The binder, a nanobody, covered a mostly helical surface of a MarR family transcriptional regulator from Actinomycetes. The site combined a nonpolar patch, several charged side chains and a loop at the target's C terminus.

Target sequence: MGIVTALVRSTFLVNAVYSESAREHGITMPQGQLLCVLMGRPYGMTELGAVLRLAKSSLTGLVDRTERNGLVRREPDPRDTRAVLVALTPEGKRLAGEFYAETCRRIEQLPAGLDAADRDRLADLLGRVVTDNEVPPVFLDR

Starting nanobody: EVQLVESGGGVVQPGGSLRLSCVASRITLKGRFVAWYRQTPGNQRDWLATIFNNDMTMYADSVKGRFTVSRDNAKNTVYLQMNSLRPEDTALYYCRDLTDNYWGQGTLVTVSS

A model of the two together, with the target as the first chain:
């Protein structure tokens, strides 16, 4: 299997983990991704759309639904009172932590057939690719 | 079998401090997600704090600035340092391994004058 196919199929593999973990926590995969991004800090809508790669209308719908579930809320930006930040609620923090832990557990199981040296090398090589391509911080760093 | 054992609970006056310990056996807490909860009679367990696999921490608003979660890998222990205790902090306190969903048995904290 060449590098192109390996990378493409790896995205399907990781997305399957996210989808299953989200379902077990009573949220959708896009909601799970939203919560994980917000664990680091609150975000403005424009920046959040860029990180999640969502058009404004799709992002607005996602945030609205997630706010109705009590997991996020819109807050005034203390640095610019005309701007709005999206932040986790206390229940959102609890659920994000639990969802993130389960997702990490499932992802760590994926390379179970590799020995420790091969896992470390894979992580190093993928990390270099991610860094060189300036991938946004869509998952908390170790 | 895996066990989590909380300790360090007791009776303390308002404004006082306690440090709770969560000691694990048959699992290694290094690199695991561990959370603290508390429960009063007749109520659900309330989430308080989580220490992540990378030692990042999150706190419920009610305890942020007063409680600190930390990890000592050499002792296979997660701590909850509780400062500026209030009567409403009186509860049974649990640790939980979020990775495999193990719970401790709880340790009682009573804050009274």
């Amino acid at each position: 299997m060449g590098i192109v196919t390996a990378l493409v199929r790896s995205t399907f593999l990781v997305n399957a983990v996210y989808s299953e973990s989200a379902r077990e926590h009573g949220i959708t995969m896009p909601q799970g991704q939203l919560l994980c991004v917000l664990m680091g800090r609150p975000y403005g809508m424009t920046e959040l759309g860029a990180v999640l790669r969502l058009a404004k209308s799709s992002l607005t719908g996602l945030v609205d639904r997630t706010e109705r579930n009590g997991l996020v809320r819109r807050e005034p930006d203390p640095r610019d009172t005309r701007a709005v930040l999206v932040a986790l609620t206390p229940e959102g923090k609890r659920l994000a932590g639990e969802f993130y832990a389960e997702t990490c557990r499932r992802i760590e199981q994926l390379p179970a057939g590799l020995d420790a040296a091969d896992r470390d090398r894979l992580a190093d090589l993928l990390g270099r690719v991610v860094t060189d391509n300036e991938v946004p911080p869509v998952f908390l760093d170790r | 079998e895996v066990q989590l054992v909380e300790s360090g609970g007791g009776v303390v006056q308002p404004g006082g401090s306690l440090r709770l310990s969560c000691v694990a056996s048959r699992i290694t807490l290094k690199g695991r997600f561990v959370a603290w909860y508390r429960q009063t009679p007749g109520n659900q367990r309330d989430w308080l704090a989580t220490i992540f696999n990378n030692d990042m921490t999150m706190y419920a608003d009610s305890v942020k600035g007063r409680f600190t979660v930390s990890r000592d890998n050499a002792k296979n222990t997660v701590y909850l340092q509780m400062n500026s205790l209030r009567p409403e902090d009186t509860a049974l306190y649990y640790c939980r391994d979020l990775t495999d969903n193990y719970w401790g048995q709880g340790t009682l904290v009573t804050v009274s004058s």

None of these binders was made or assayed; all structures and effects on binding were computed. Numbering runs sequentially along each chain and follows no antibody scheme.

At the start, the binder's CDR1 and CDR2 covered the patch around target Tyr100, CDR3 reached target Glu98 and Arg105, and framework Trp47 lay against target Lys93 and Arg94. Each step made one replacement in the best design so far, called the reference.

## Step 1: Met56 to asparagine

Asparagine went in place of binder Met56, a CDR2 residue resting on target Leu140. Predicted affinity fell sharply. The variant could not be placed reliably, perhaps because a short polar amide cannot cover leucine as methionine does.

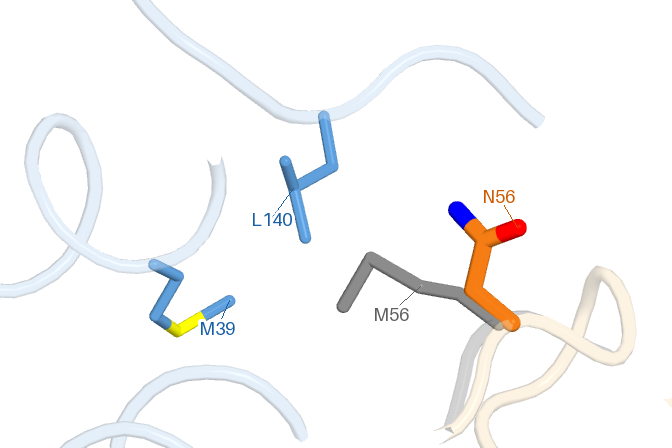
Asparagine (orange) in place of Met56 (gray), overlaid on the reference pose, with target Met39 and Leu140 (blue). The close-ups each come from a single predicted structure, whose polar contacts are dashed; a bond that most other predictions lack is treated as absent in the text.

## Step 2: Phe52 to tyrosine

Binder Phe52, in CDR2, touched target Met39, Gly97, Tyr100 and Leu140. With tyrosine in its place, the design was a far poorer predicted binder. No dependable pose emerged; the added hydroxyl may have been costly to bury among nonpolar neighbors.

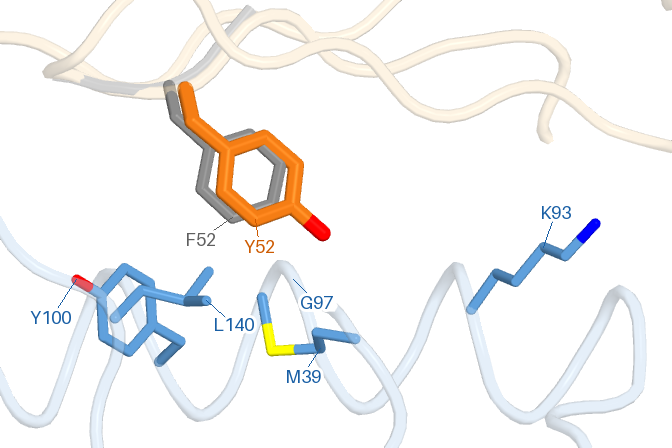
Tyrosine in place of Phe52, with target Met39, Gly97, Tyr100 and Leu140.

## Step 3: Tyr59 to alanine

Alanine was put in place of binder Tyr59, a CDR2 residue that only grazed target Lys93. This was computed to be unfavorable. Alanine grazed the same lysine, so the contacts did not explain the loss.

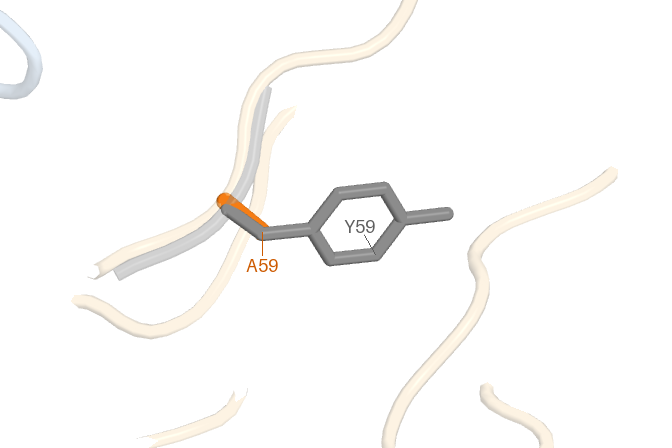
Alanine in place of Tyr59, with no target residue near enough to draw.

## Step 4: Thr99 to methionine

In CDR3, methionine went in place of Thr99, which leaned on target Arg105. Predicted affinity rose, and the variant became the reference. Met99 lay against both target Cys104 and Arg105, and its backbone hydrogen-bonded to the arginine. The longer side chain probably helped by covering more of the helix.

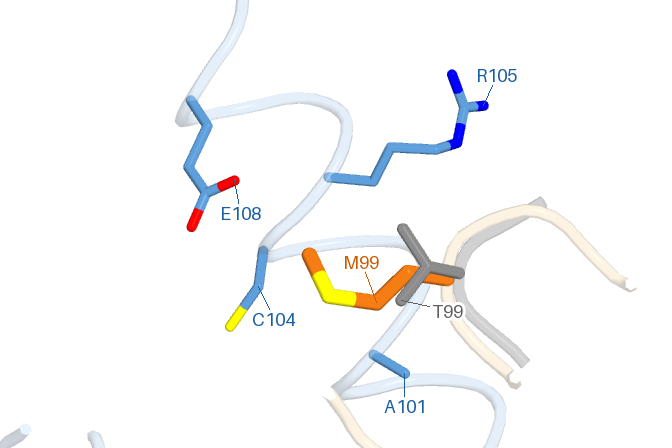
Methionine in place of Thr99, with target Cys104 and Arg105.

## Step 5: Met56 to isoleucine

Binder Met56 now touched target Met39 as well as Leu140. With isoleucine in its place, the nanobody was predicted to bind much more weakly. Ile56 scarcely reached Leu140, suggesting that nonpolar character was insufficient without methionine's length and flexibility.

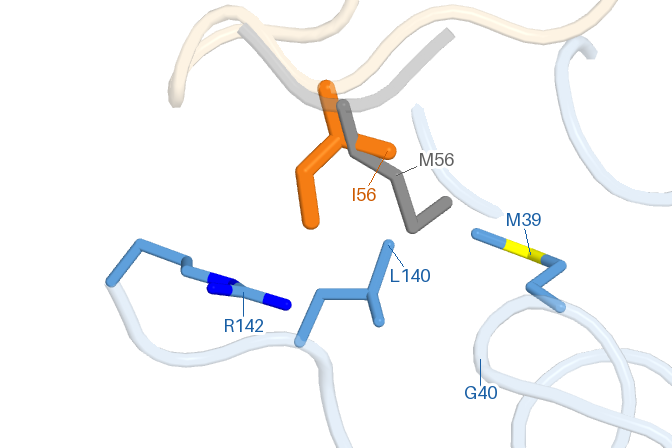
Isoleucine in place of Met56, with target Met39, Gly40 and Leu140.

## Step 6: Phe52 to leucine

Leucine was tried in place of binder Phe52, whose ring met target Met39, Gly97, Tyr100 and Leu140. This better predicted binder became the reference. Leu52 retained only the Met39 contact, while binder Met56 gained one with target Gly40. A smaller residue may have let CDR2 settle differently, though the contacts offered no clear explanation.

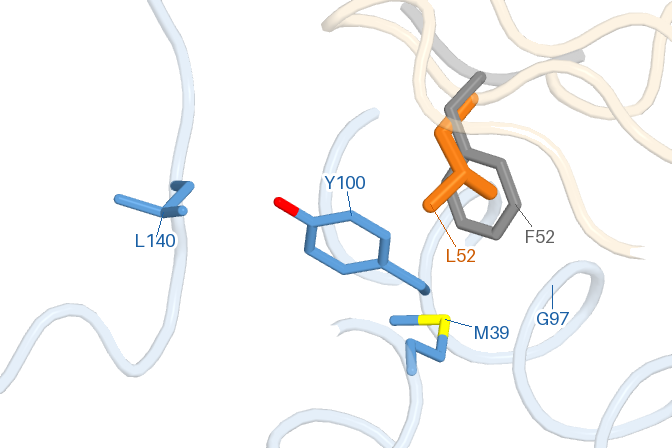
Leucine in place of Phe52, with target Met39, Gly97, Tyr100 and Leu140.

## Step 7: Phe33 to valine

In CDR1, Phe33 covered target Tyr100, Ala101 and Cys104. Valine in its place was computed to be favorable and was carried forward. Val33 gave up Cys104 but kept the other two, and binder Asn53 now rested on Tyr100 and hydrogen-bonded to it. Removing the bulky ring plausibly let the neighboring loop approach.

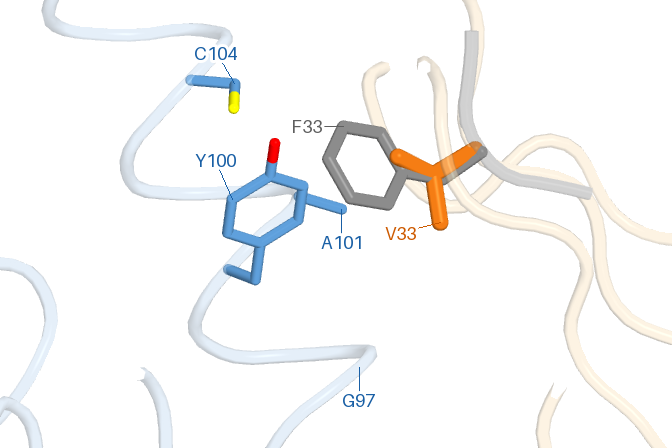
Valine in place of Phe33, with target Tyr100, Ala101 and Cys104.

## Step 8: Met99 to glutamate

Glutamate went in place of binder Met99, which by now lay along target Ala101, Cys104 and Arg105. By the model, the variant was far less likely to bind. Its position was uncertain. Any attraction to the arginine was probably outweighed by putting a charge against the nonpolar alanine and cysteine.

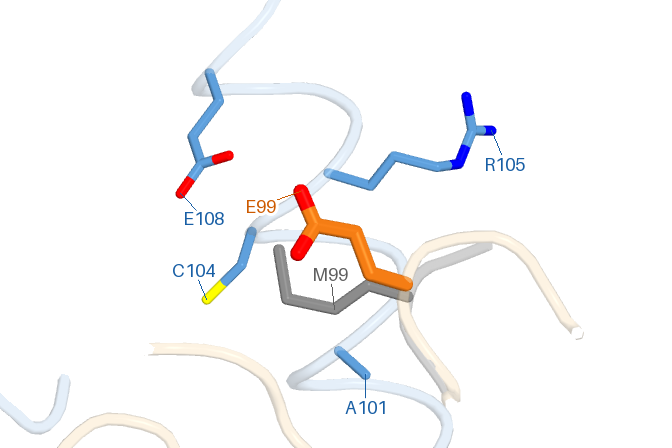
Glutamate in place of Met99, overlaid on the reference pose, with target Ala101, Cys104, Arg105 and Glu108.

## Step 9: Met99 to leucine

Leucine was tried in place of binder Met99, which touched those same three target residues. Predicted affinity fell. Leu99 kept only target Ala101, presumably because its shorter, branched side chain could not stretch along the helix.

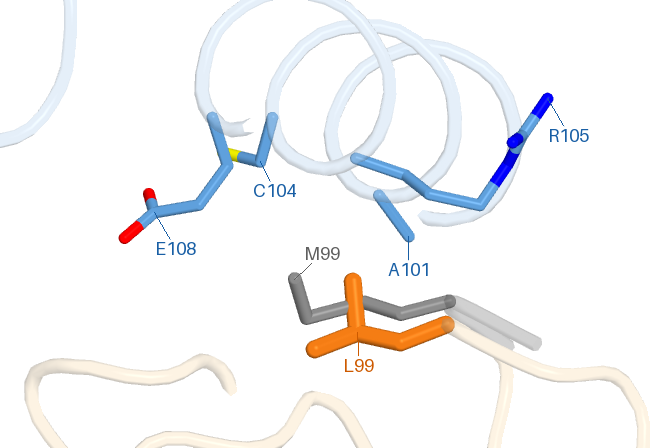
Leucine in place of Met99, with target Ala101, Cys104 and Arg105.

## Step 10: Arg96 to tyrosine

Arg96, in CDR3, formed a salt bridge with target Glu98. Tyrosine in its place was computed to be strongly unfavorable. The model found no convincing arrangement, probably because a neutral ring could not supply the partner charge.

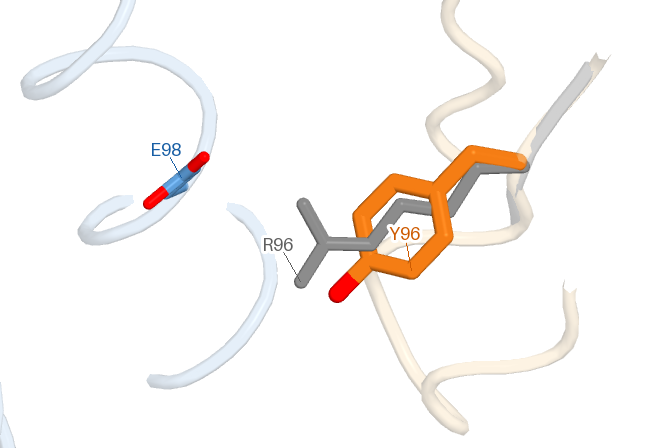
Tyrosine in place of Arg96, overlaid on the reference pose, with target Glu98.

## Step 11: Met58 to aspartate

Aspartate went in place of Met58, a CDR2 residue lying against target Met39 and Lys93. The result was a much poorer predicted binder, with no trustworthy pose. Despite the nearby lysine, a short carboxylate likely suited this spot badly, since Met39 and the lysine's carbon chain both offer nonpolar surface.

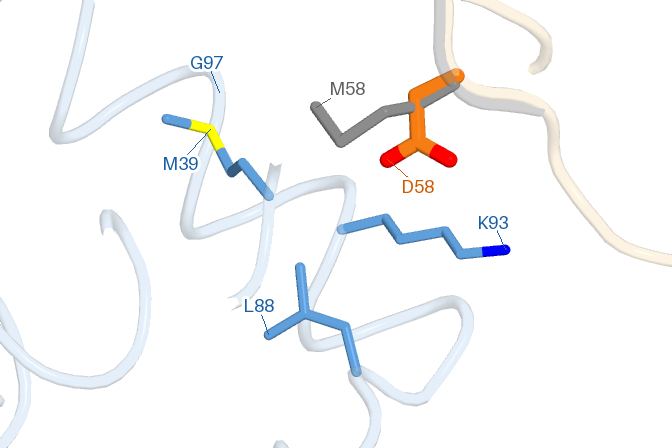
Aspartate in place of Met58, overlaid on the reference pose, with target Met39 and Lys93.

## Step 12: Asn54 to aspartate

In CDR2, Asn54 rested against target Arg142. With aspartate in its place, predicted affinity fell steeply, and the complex could not be modelled reliably. The two residues are nearly the same shape, so the likely cause was the new charge, perhaps repelled by target Asp141, or the loss of the amide's hydrogen-bond donor.

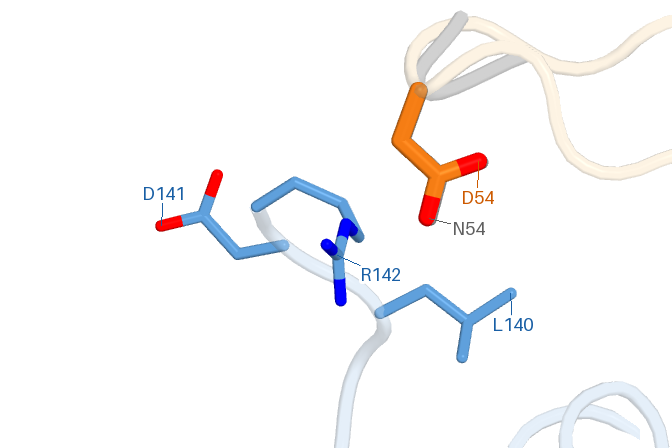
Aspartate in place of Asn54, overlaid on the reference pose, with target Asp141 and Arg142.

## Step 13: Arg96 to histidine

Histidine was put in place of binder Arg96, the salt-bridge partner of target Glu98. The model judged binding far less likely and gave no reliable placement. Histidine is shorter and mostly uncharged at neutral pH, so, like tyrosine, it probably could not preserve the ion pair.

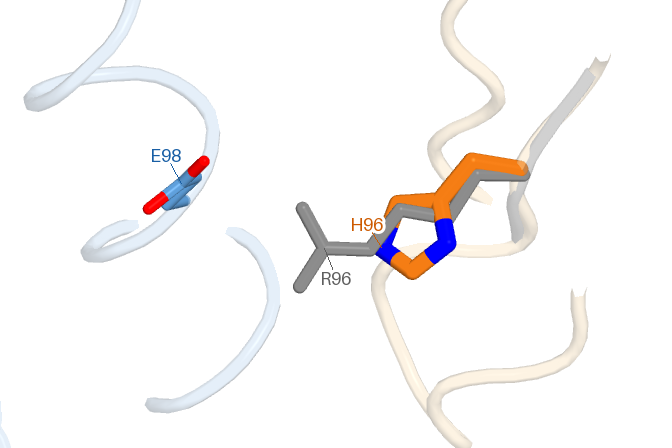
Histidine in place of Arg96, overlaid on the reference pose, with target Glu98.

## Step 14: Leu52 to methionine

Methionine went in place of binder Leu52, which now touched target Met39, Tyr100 and Leu140. Predicted affinity was essentially unchanged, and leucine stayed. Met52 met the same three residues, while binder Met56 shifted from target Gly40 to Met39. Either nonpolar side chain apparently filled the space adequately.

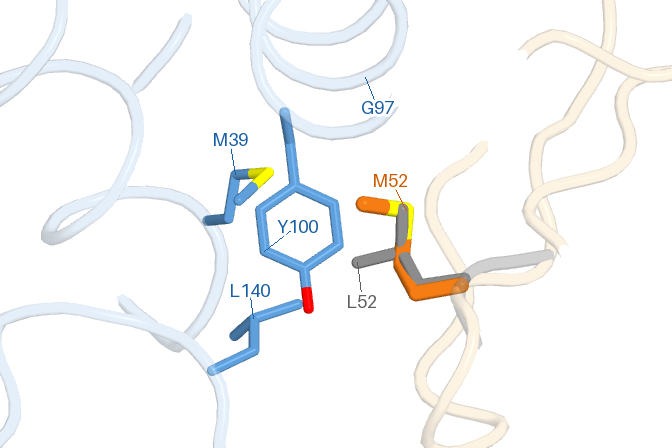
Methionine in place of Leu52, with target Met39, Tyr100 and Leu140.

## Step 15: Met99 to serine

Binder Met99 spanned target Ala101, Cys104 and Arg105. With serine in its place, the design was predicted to bind far more weakly. Ser99 merely brushed Ala101 and Arg105, again suggesting that this position needed a long nonpolar side chain.

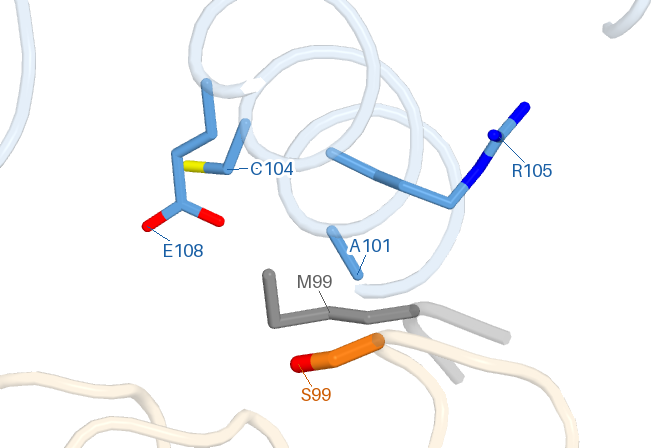
Serine in place of Met99, with target Ala101, Cys104 and Arg105.

## Step 16: Asn53 to tyrosine

Tyrosine was tried in place of Asn53, the CDR2 residue that touched and hydrogen-bonded to target Tyr100. The replacement was computed to be highly unfavorable and left the pose in doubt. A large ring may have crowded the site while removing the amide's hydrogen bond.

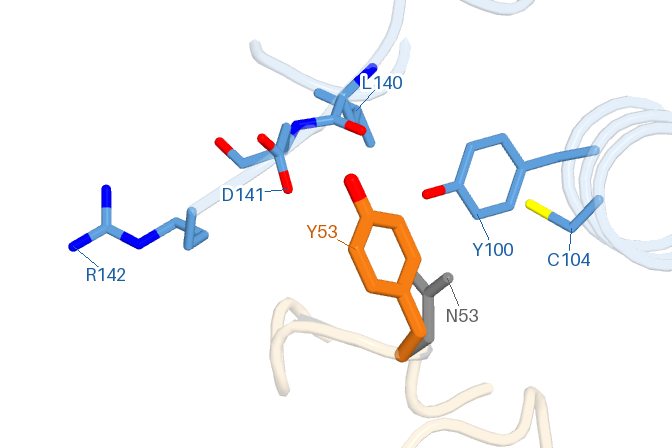
Tyrosine in place of Asn53, overlaid on the reference pose, with target Tyr100, Cys104 and Leu140.

## Step 17: Leu52 to phenylalanine

Phenylalanine went back in place of binder Leu52, which contacted target Met39, Tyr100 and Leu140. Predicted binding held about level, so the reference stood. The ring added target Gly97, and binder Met56 traded target Gly40 for Met39. Leucine's earlier advantage may have depended on the bulky Phe33, since replaced by valine.

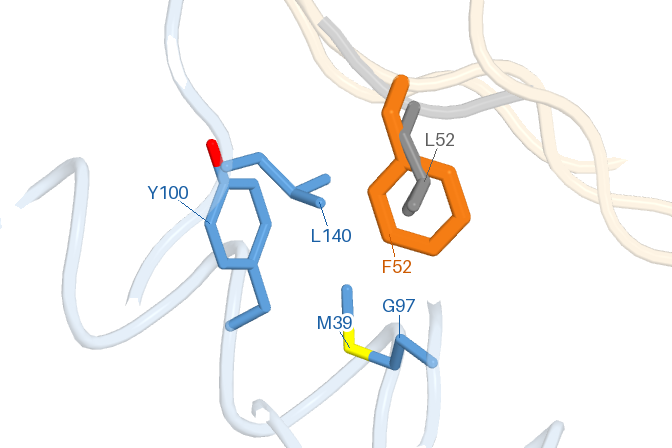
Phenylalanine in place of Leu52, with target Met39, Gly97, Tyr100 and Leu140.

## Step 18: Met58 to glutamine

Glutamine went in place of binder Met58, which touched target Met39 and Lys93. The variant was a poorer predicted binder. Gln58 stayed against Lys93 but exchanged packing on Met39 for a hydrogen bond to its backbone. That bond apparently did not repay the lost nonpolar contact, although the cost was smaller than with aspartate.

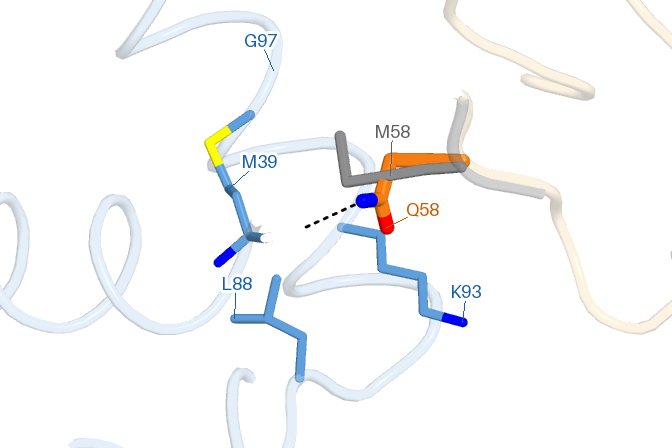
Glutamine in place of Met58, with target Met39 and Lys93.

## The design and its target

The best design came from step 7 and carried valine in place of Phe33, leucine in place of Phe52 and methionine in place of Thr99. It was a far better predicted binder than the start, with a confidently modelled interface.

Final nanobody: EVQLVESGGGVVQPGGSLRLSCVASRITLKGRVVAWYRQTPGNQRDWLATILNNDMTMYADSVKGRFTVSRDNAKNTVYLQMNSLRPEDTALYYCRDLMDNYWGQGTLVTVSS

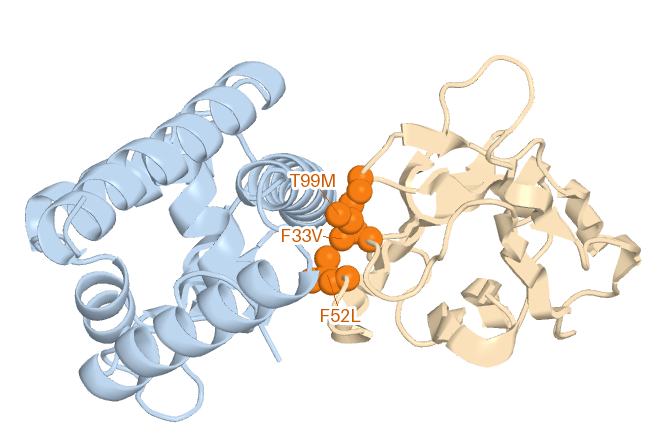
The final complex, with the target pale blue, the binder pale orange and the replaced side chains as orange spheres.

The predictions favored long, flexible nonpolar side chains at three binder positions: Met56 against target Gly40 and Leu140, Met58 against target Met39 and Lys93, and Met99 along target Ala101, Cys104 and Arg105. Beside target Tyr100, they preferred a compact valine at binder position 33 and a hydrogen-bonding asparagine at 53. With that valine present, position 52 accepted leucine, methionine or phenylalanine. They also favored keeping binder Arg96 paired with target Glu98, and retaining binder Asn54 and Tyr59.

By the model, the replacements to avoid were shorter, branched or polar substitutes for the three methionines, tyrosine at 52 or 53, and loss of the positive charge at 96. Acidic residues at 54, 58 and 99 were all computed to be strongly unfavorable, even though each position touched a positively charged target residue.